The target is a MoaD/ThiS family protein from Candidatus Bathyarchaeota.

Target sequence: MKMTISVKLVGAFRHFSGTEELELDSKVPTSVDALINELVKKVPEIEQSLIDRQLENPRPNALILVNGIEIGVLDGMETKIKDGDEIVLVPVVHGG

Starting nanobody, numbered sequentially along the chain: EVQLVESGGGLVQPGGSLRLSCAASGFTSSLKEMGWFRQAPGQEREFVALIVVGNGNTDYSDSAKGRFTISRDNAKNTVYLQMNSLKPEDTGVYFCAARKIITTSYRAEKLDYWGQGTQVTVSS

Modelled complex:
């Protein structure tokens, strides 16, 4: 069984990756965390702005939306992803 | 529309080298990835290498890692495959391929455009 997940990159993520959109192929049910790991493999230049390496456990430096809903309202990084879902990554801006 | 034209194939002895070229023409601004697949007689078309046009990031199959290098000339919309330390197992038709979206898939059906292929034969 093939799963296709659409990922939209906004702001700095679009700039560093060179694309505003990509597709992730998966044959099994997956989570936001697993999809982030696959994304970093394909476009490694976004890893530094996406994951805070200063912490013992990685966490995204991004607002992550699943079908328009921020994952903090869902199950966070464990949020399950279905075939046809759309993920949007928006950079977190410090300050203000 | 996009056209892809390969060149550089030929006959080479084991351990030798070849450099394949793929010139893209037409609406090339739509292309996000370009690369190479190959097909041995009686086998399915298999992934060899891909390059992301925008950032130059490269991916290789396990059989190509360490021996093949994909590169791109942005000014000429041309992709190259430098093949070193060639083995008889590398024999096949090498196809240039391109697609309009970035994806983690290496399946041939996820490519939008294909060249006609160039024969590479590694034999003593």
């Amino acid at each position: 069984m093939k799963m296709t997940i659409s990922v939209k990159l906004v702001g700095a993520f679009r700039h560093f990756s060179g694309t505003e959109e990509l597709e992730l192929d998966s044959k099994v049910p997956t989570s936001v965390d697993a999809l982030i790991n696959e994304l970093v493999k394909k476009v490694p230049e976004i890893e530094q702005s996406l994951i805070d390496r200063q912490l013992e456990n990685p966490r995204p430096n991004a607002l992550i939306l699943v079908n328009g809903i921020e994952i903090g309202v869902l199950d966070g990084m464990e949020t399950k992803i279905k075939d046809g879902d759309e993920i949007v990554l928006v950079p977190v801006v410090h300050g203000g | 529309e996009v056209q892809l034209v390969e060149s550089g194939g030929g006959l080479v002895q084991p351990g030798g080298s070849l450099r394949l070229s793929c010139a893209a023409s037409g609406f090339t601004s739509s292309l996000k990835e370009m690369g190479w697949f190959r097909q041995a007689p009686g086998q399915e078309r298999e992934f060899v290498a891909l390059i992301v046009v925008g950032n130059g990031n490269t991916d290789y199959s396990d059989s190509a890692k360490g021996r093949f290098t994909i590169s791109r000339d942005n000014a000429k919309n041309t992709v190259y495959l430098q093949m070193n330390s060639l083995k008889p197992e590398d024999t096949g038709v090498y196809f240039c391929a391109a697609r309009k979206i970035i994806t983690t898939s290496y399946r041939a059906e996820k490519l939008d455009y294909w060249g006609q292929g160039t024969q590479v034969t590694v034999s003593s």

All structures and binding effects here are computed predictions, not laboratory measurements.

Problem: How does T103L, in the binder's CDR3, compare with the starting design?

Solution: It scores below the start. T103 rests against target E23 and hydrogen-bonds to its backbone, while its own backbone bonds to target K42. The leucine design cannot be placed reliably, so the loss of threonine's hydroxyl is only a likely cause.

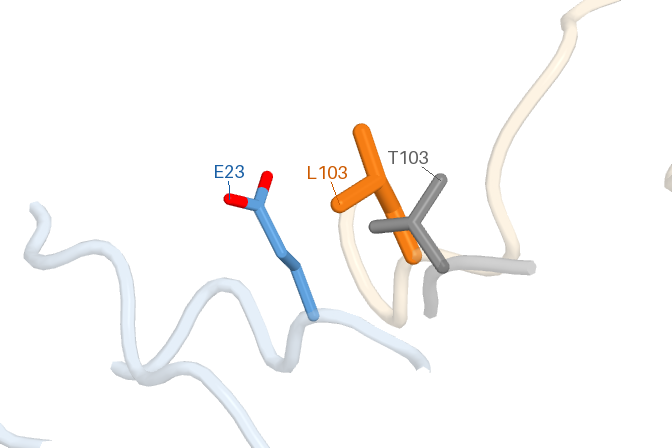
T103L beside target E23, with the old side chain gray, the new one orange and target residues blue. Each close-up shows one of several predicted models, with close polar atoms joined by dashes; the text follows the consensus of the predictions, so the two can differ.

Problem: What follows from N55G+I102P, in CDR2 and CDR3?

Solution: The pair is expected to reduce affinity. Binder N55 hydrogen-bonds to target E45 and the S17 backbone. Binder I102 lies against target T19, L22 and K42 and pairs backbones with E23. No dependable pose emerges. Glycine has no side chain and proline no backbone NH, so either could be responsible.

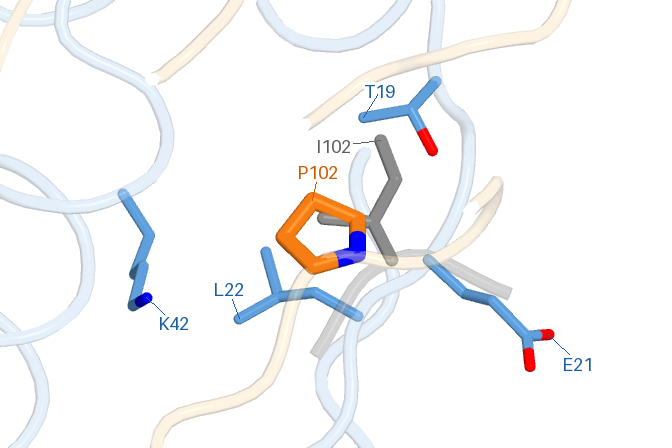
I102P with target T19, E21, L22 and K42.

Problem: What does the CDR1 charge reversal E33K do?

Solution: It scores far below the running best. E33 forms a salt bridge with target K42. The new binding geometry is uncertain, but a lysine here would probably turn that attraction into repulsion.

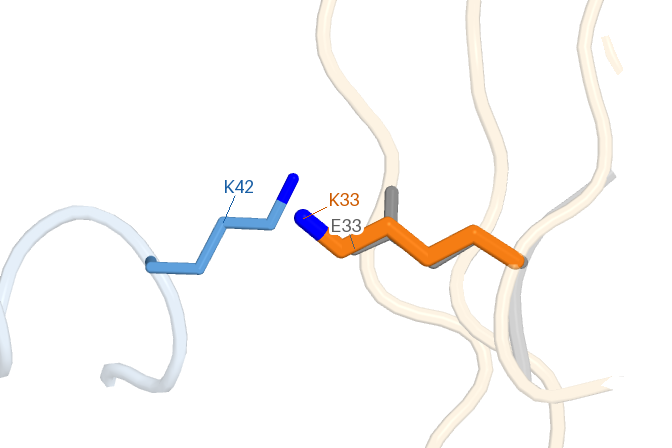
E33K near target K42, with the variant laid onto the earlier design's pose.

Problem: Does I101M, in CDR3, make a difference?

Solution: Predicted affinity is essentially unchanged, and I101 stays. Isoleucine contacts target L22 and E23, and methionine keeps both while reaching E21. Either hydrophobic side chain seems able to cover this stretch of strand.

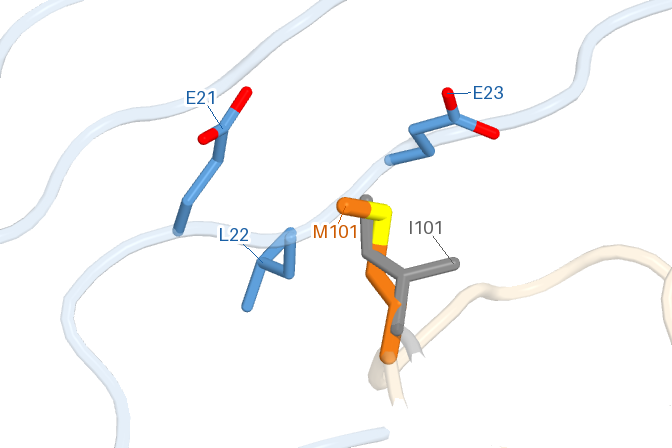
I101M alongside target E21, L22 and E23.

Problem: How does K32D+N57V, spanning CDR1 and CDR2, fare?

Solution: This design scores below the running best. Binder K32 only grazes target G18 and T19, while binder N57 sits against target P44. With two mutations and no trustworthy pose, this comparison cannot assign the blame.

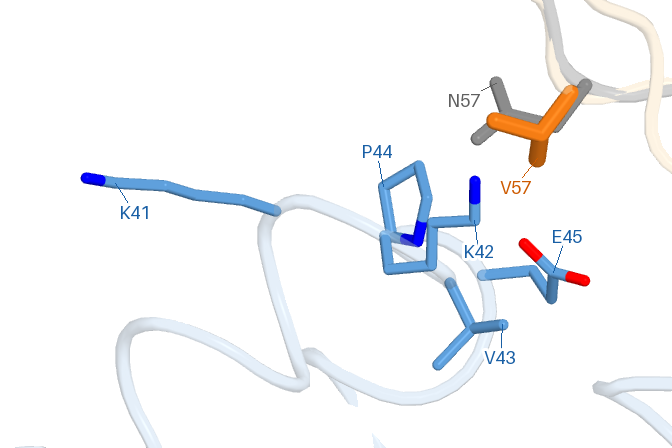
N57V near target K41 through E45, with the variant overlaid on the earlier design's pose.

Problem: What happens when I102Y puts an aromatic ring into CDR3?

Solution: Affinity is expected to fall. I102 fits among target T19, L22 and K42 while holding a backbone hydrogen bond to E23. The tyrosine design has no well-defined placement, but its larger, polar-tipped ring may be a poor fit for that space.

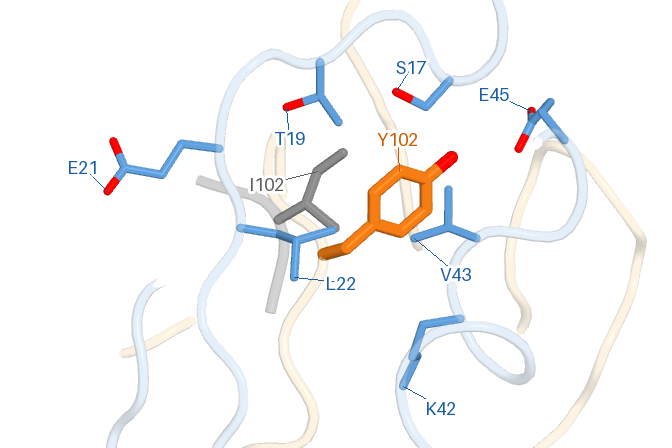
I102Y amid target residues including T19, L22 and K42.

Problem: How does the design respond to D59Q, which removes a CDR2 charge?

Solution: It scores level with the running best and is not adopted. The salt bridge from D59 to target K42 gives way to a hydrogen bond and close contact with the same lysine. A neutral polar partner apparently serves as well here.

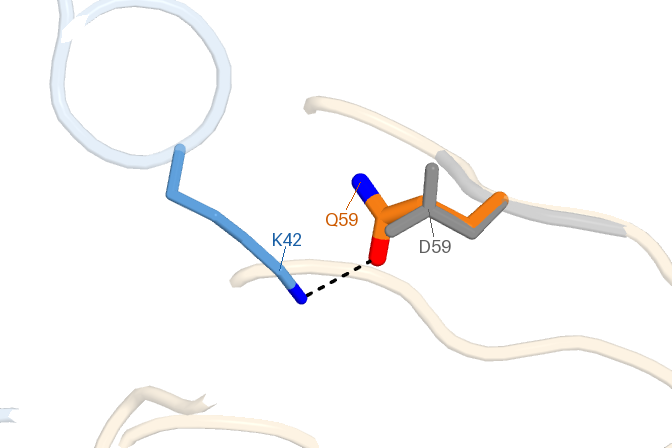
D59Q and target K42, with the old binder laid onto the new pose.

Problem: What is the effect of K100N, in CDR3?

Solution: No appreciable change in affinity is predicted, so K100 remains. Neither lysine nor asparagine touches the target consistently, which probably explains the indifference. A residue can belong to a binding loop without belonging to the interface.

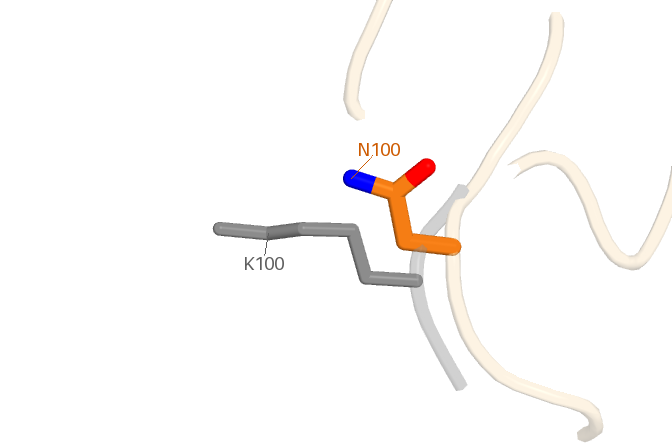
K100N, with no target residue close enough to be drawn.

Problem: Where does the CDR3 pair T104Y+S105N score?

Solution: It lands far below the running best. Binder T104 pairs backbones with target E23, contacts L24 and K42, and hydrogen-bonds to the D25 backbone. Binder S105 also bonds to D25. The mutant yields no reliable pose. A bulky tyrosine might disrupt the close pairing, although its effect cannot be separated from that of S105N.

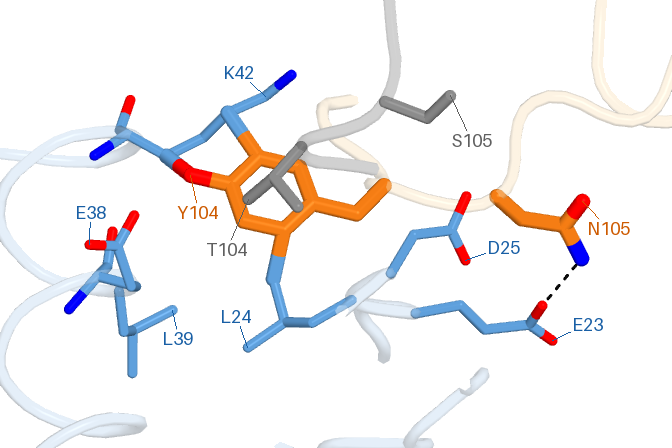
T104Y+S105N with target residues including E23, L24, D25 and K42.

Problem: What does the CDR2 mutation N57V do by itself?

Solution: It is expected to enhance affinity and becomes the running best. Valine keeps asparagine's contact with target P44 and also meets K42. A small hydrophobic group plausibly suits the proline ring and the lysine's carbon chain. The earlier loss with K32D+N57V now points to K32D, at least in that combination.

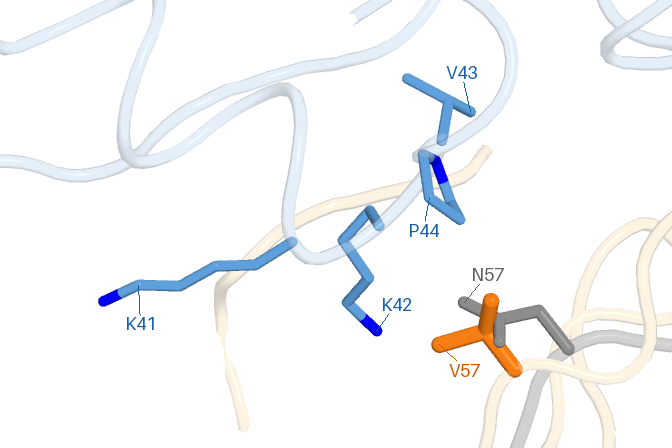
N57V beside target K41, K42, V43 and P44.

Problem: With V57 in place, what comes of I102F+T104V in CDR3?

Solution: A large reduction in affinity is predicted. Both original residues make backbone hydrogen bonds with target E23. I102 also contacts target T19, L22 and K42, and T104 bonds to the D25 backbone. The new pose is unresolved, but extra bulk at 102, the missing hydroxyl at 104, or both could unsettle this segment.

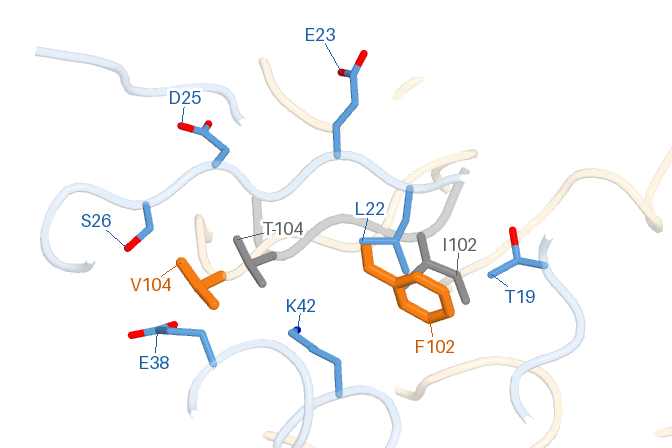
I102F+T104V with target residues including L22, E23, D25 and K42.

Problem: How does G54R, which adds a long side chain to CDR2, compare?

Solution: It scores above the running best and is carried forward with V57. Glycine has no lasting target contact. Arginine hydrogen-bonds to the backbone of target H15, F16 and S17 and lies along S17 and G18. The end of a helix can expose carbonyl oxygens, which probably suit arginine's positive, hydrogen-donating tip.

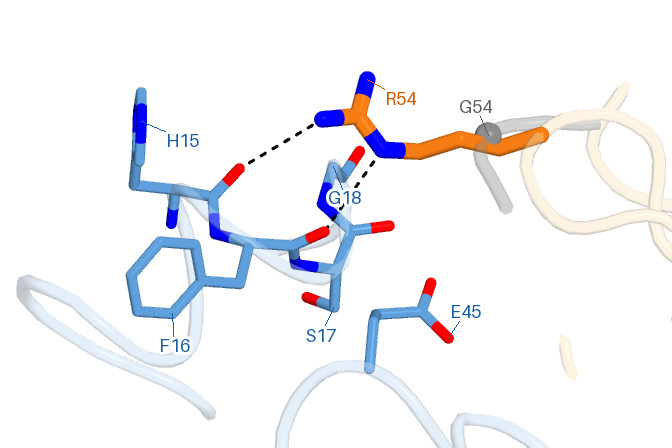
G54R with target H15, F16, S17, G18 and E45.

Problem: What if V57E now places an acid in CDR2?

Solution: The mutation is expected to reduce affinity, so valine stays. Both side chains touch target P44, and the contacts alone do not explain the difference. A charged group may be costly to hold against the nonpolar ring.

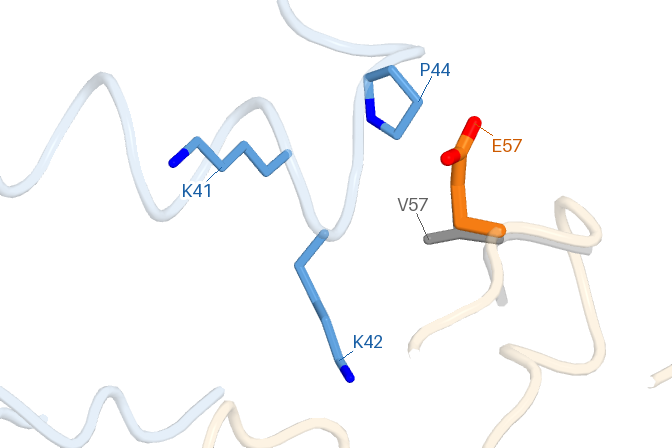
V57E near target K41, K42 and P44.

Problem: Does K32R+R107N, in CDR1 and CDR3, shift the prediction?

Solution: The design scores about the same, and neither mutation is kept. In the running best, binder K32 hydrogen-bonds to the backbone of target G18, whereas R32 merely brushes G18 and T19. Binder position 107 hardly reaches target K2 with either side chain. Both sites look peripheral, though opposing effects could cancel.

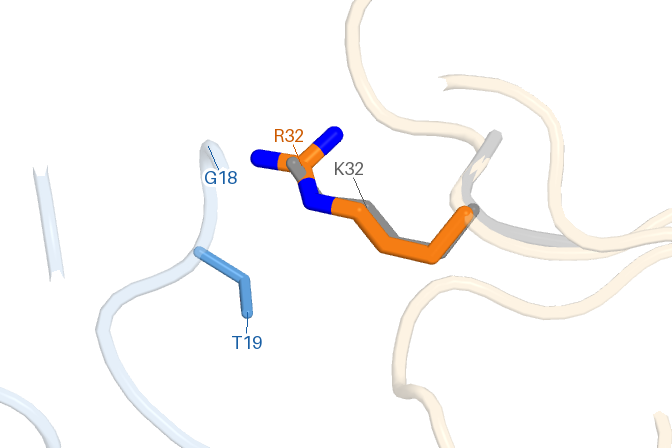
K32R beside target G18 and T19.

Problem: What results from the neighboring CDR3 mutations T103R+T104S?

Solution: Together they are expected to enhance affinity, and both join the running best. R103 trades threonine's hydrogen bond to the target E23 backbone for a salt bridge with the E23 side chain, keeping its own backbone bond to K42. S104 preserves threonine's contacts with target E23, L24 and D25. Elsewhere, binder Y106 gains a hydrogen bond to target K42, and binder I101 loses touch with E23. The salt bridge is an appealing explanation, but neither mutation is tested alone.

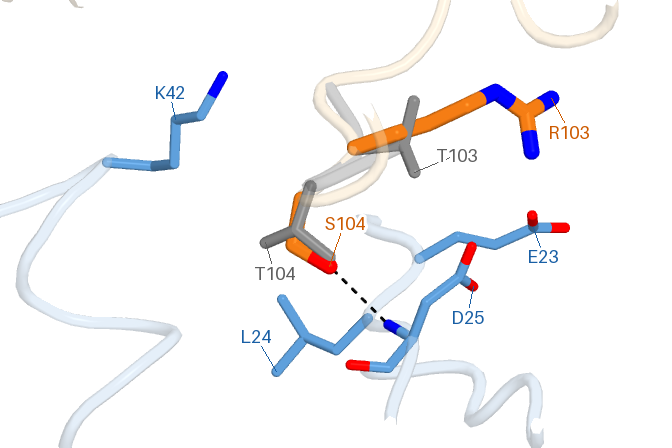
T103R+T104S with target E23, L24, D25 and K42.

Problem: How does N55D, an amide-to-acid swap in CDR2, score?

Solution: It falls far below the running best. Binder N55 at this stage hydrogen-bonds to target E45 and the K42 backbone. Aspartate still lies against E45 but loses those bonds and brings two negative charges together. That probably outweighs a contact gained between binder I102 and target T19.

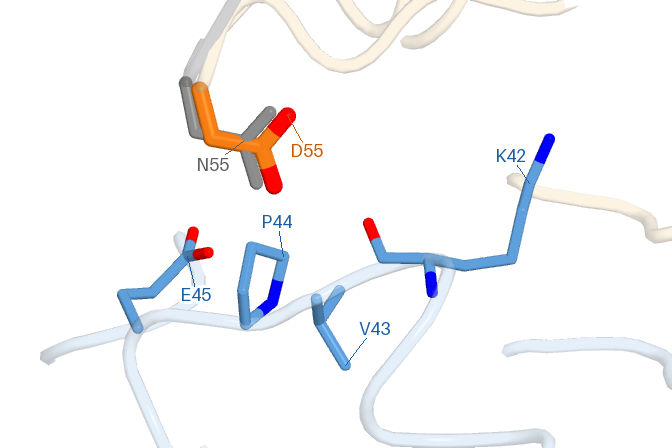
N55D with target K42, V43, P44 and E45.

Problem: What does S104K do in CDR3?

Solution: It is expected to reduce affinity sharply, and serine stays. Lysine retains the backbone pairing with target E23 and the L24 contact, but loses the hydrogen bond to the D25 backbone. Both it and binder V57 now touch target K42. The missing hydroxyl and a positive charge near K42 plausibly cost more than the added contacts return.

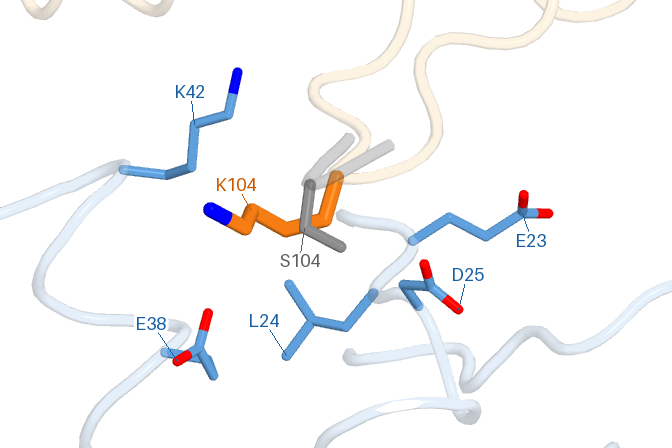
S104K with target E23, L24, D25, E38 and K42.

The best design overall carries G54R+N57V+T103R+T104S. It scores far above the start, and its interface is predicted with moderate confidence.

Final sequence: EVQLVESGGGLVQPGGSLRLSCAASGFTSSLKEMGWFRQAPGQEREFVALIVVRNGVTDYSDSAKGRFTISRDNAKNTVYLQMNSLKPEDTGVYFCAARKIIRSSYRAEKLDYWGQGTQVTVSS

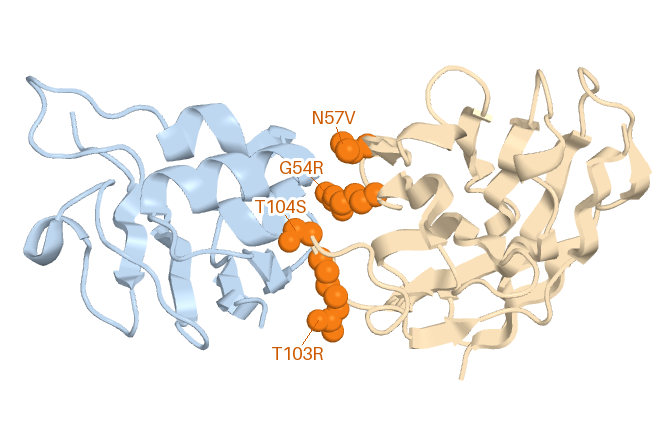
The whole final complex, with the target pale blue, the binder pale orange and side chains that differ from the start as orange spheres.

The predictions favor a binder whose CDR3 runs along the target's E21 to D25 strand, with binder positions 102 and 104 pairing backbones with E23. They prefer isoleucine at 102 and a small hydroxyl-bearing residue at 104, with serine doing well alongside an arginine at 103 that reaches target E23. Position 101 accepts isoleucine or methionine.

In the binder's other loops, they favor an acid at 33 facing target K42, arginine at 54 for the backbone around target H15 to S17, a hydrogen-donating asparagine at 55 beside target E45, and a small hydrophobic valine at 57 against target P44. Binder positions 59 and 100 tolerate the neutral polar replacements tried.

The same predictions argue against bringing like charges together, as with lysine at binder position 33 or 104 near target K42, or aspartate at 55 near target E45. They also disfavor glutamate at 57, leucine at 103, tyrosine at 102 and probably aspartate at 32. Proline or phenylalanine at 102 and tyrosine or valine at 104 are suspect too, although each is seen only in a double mutant.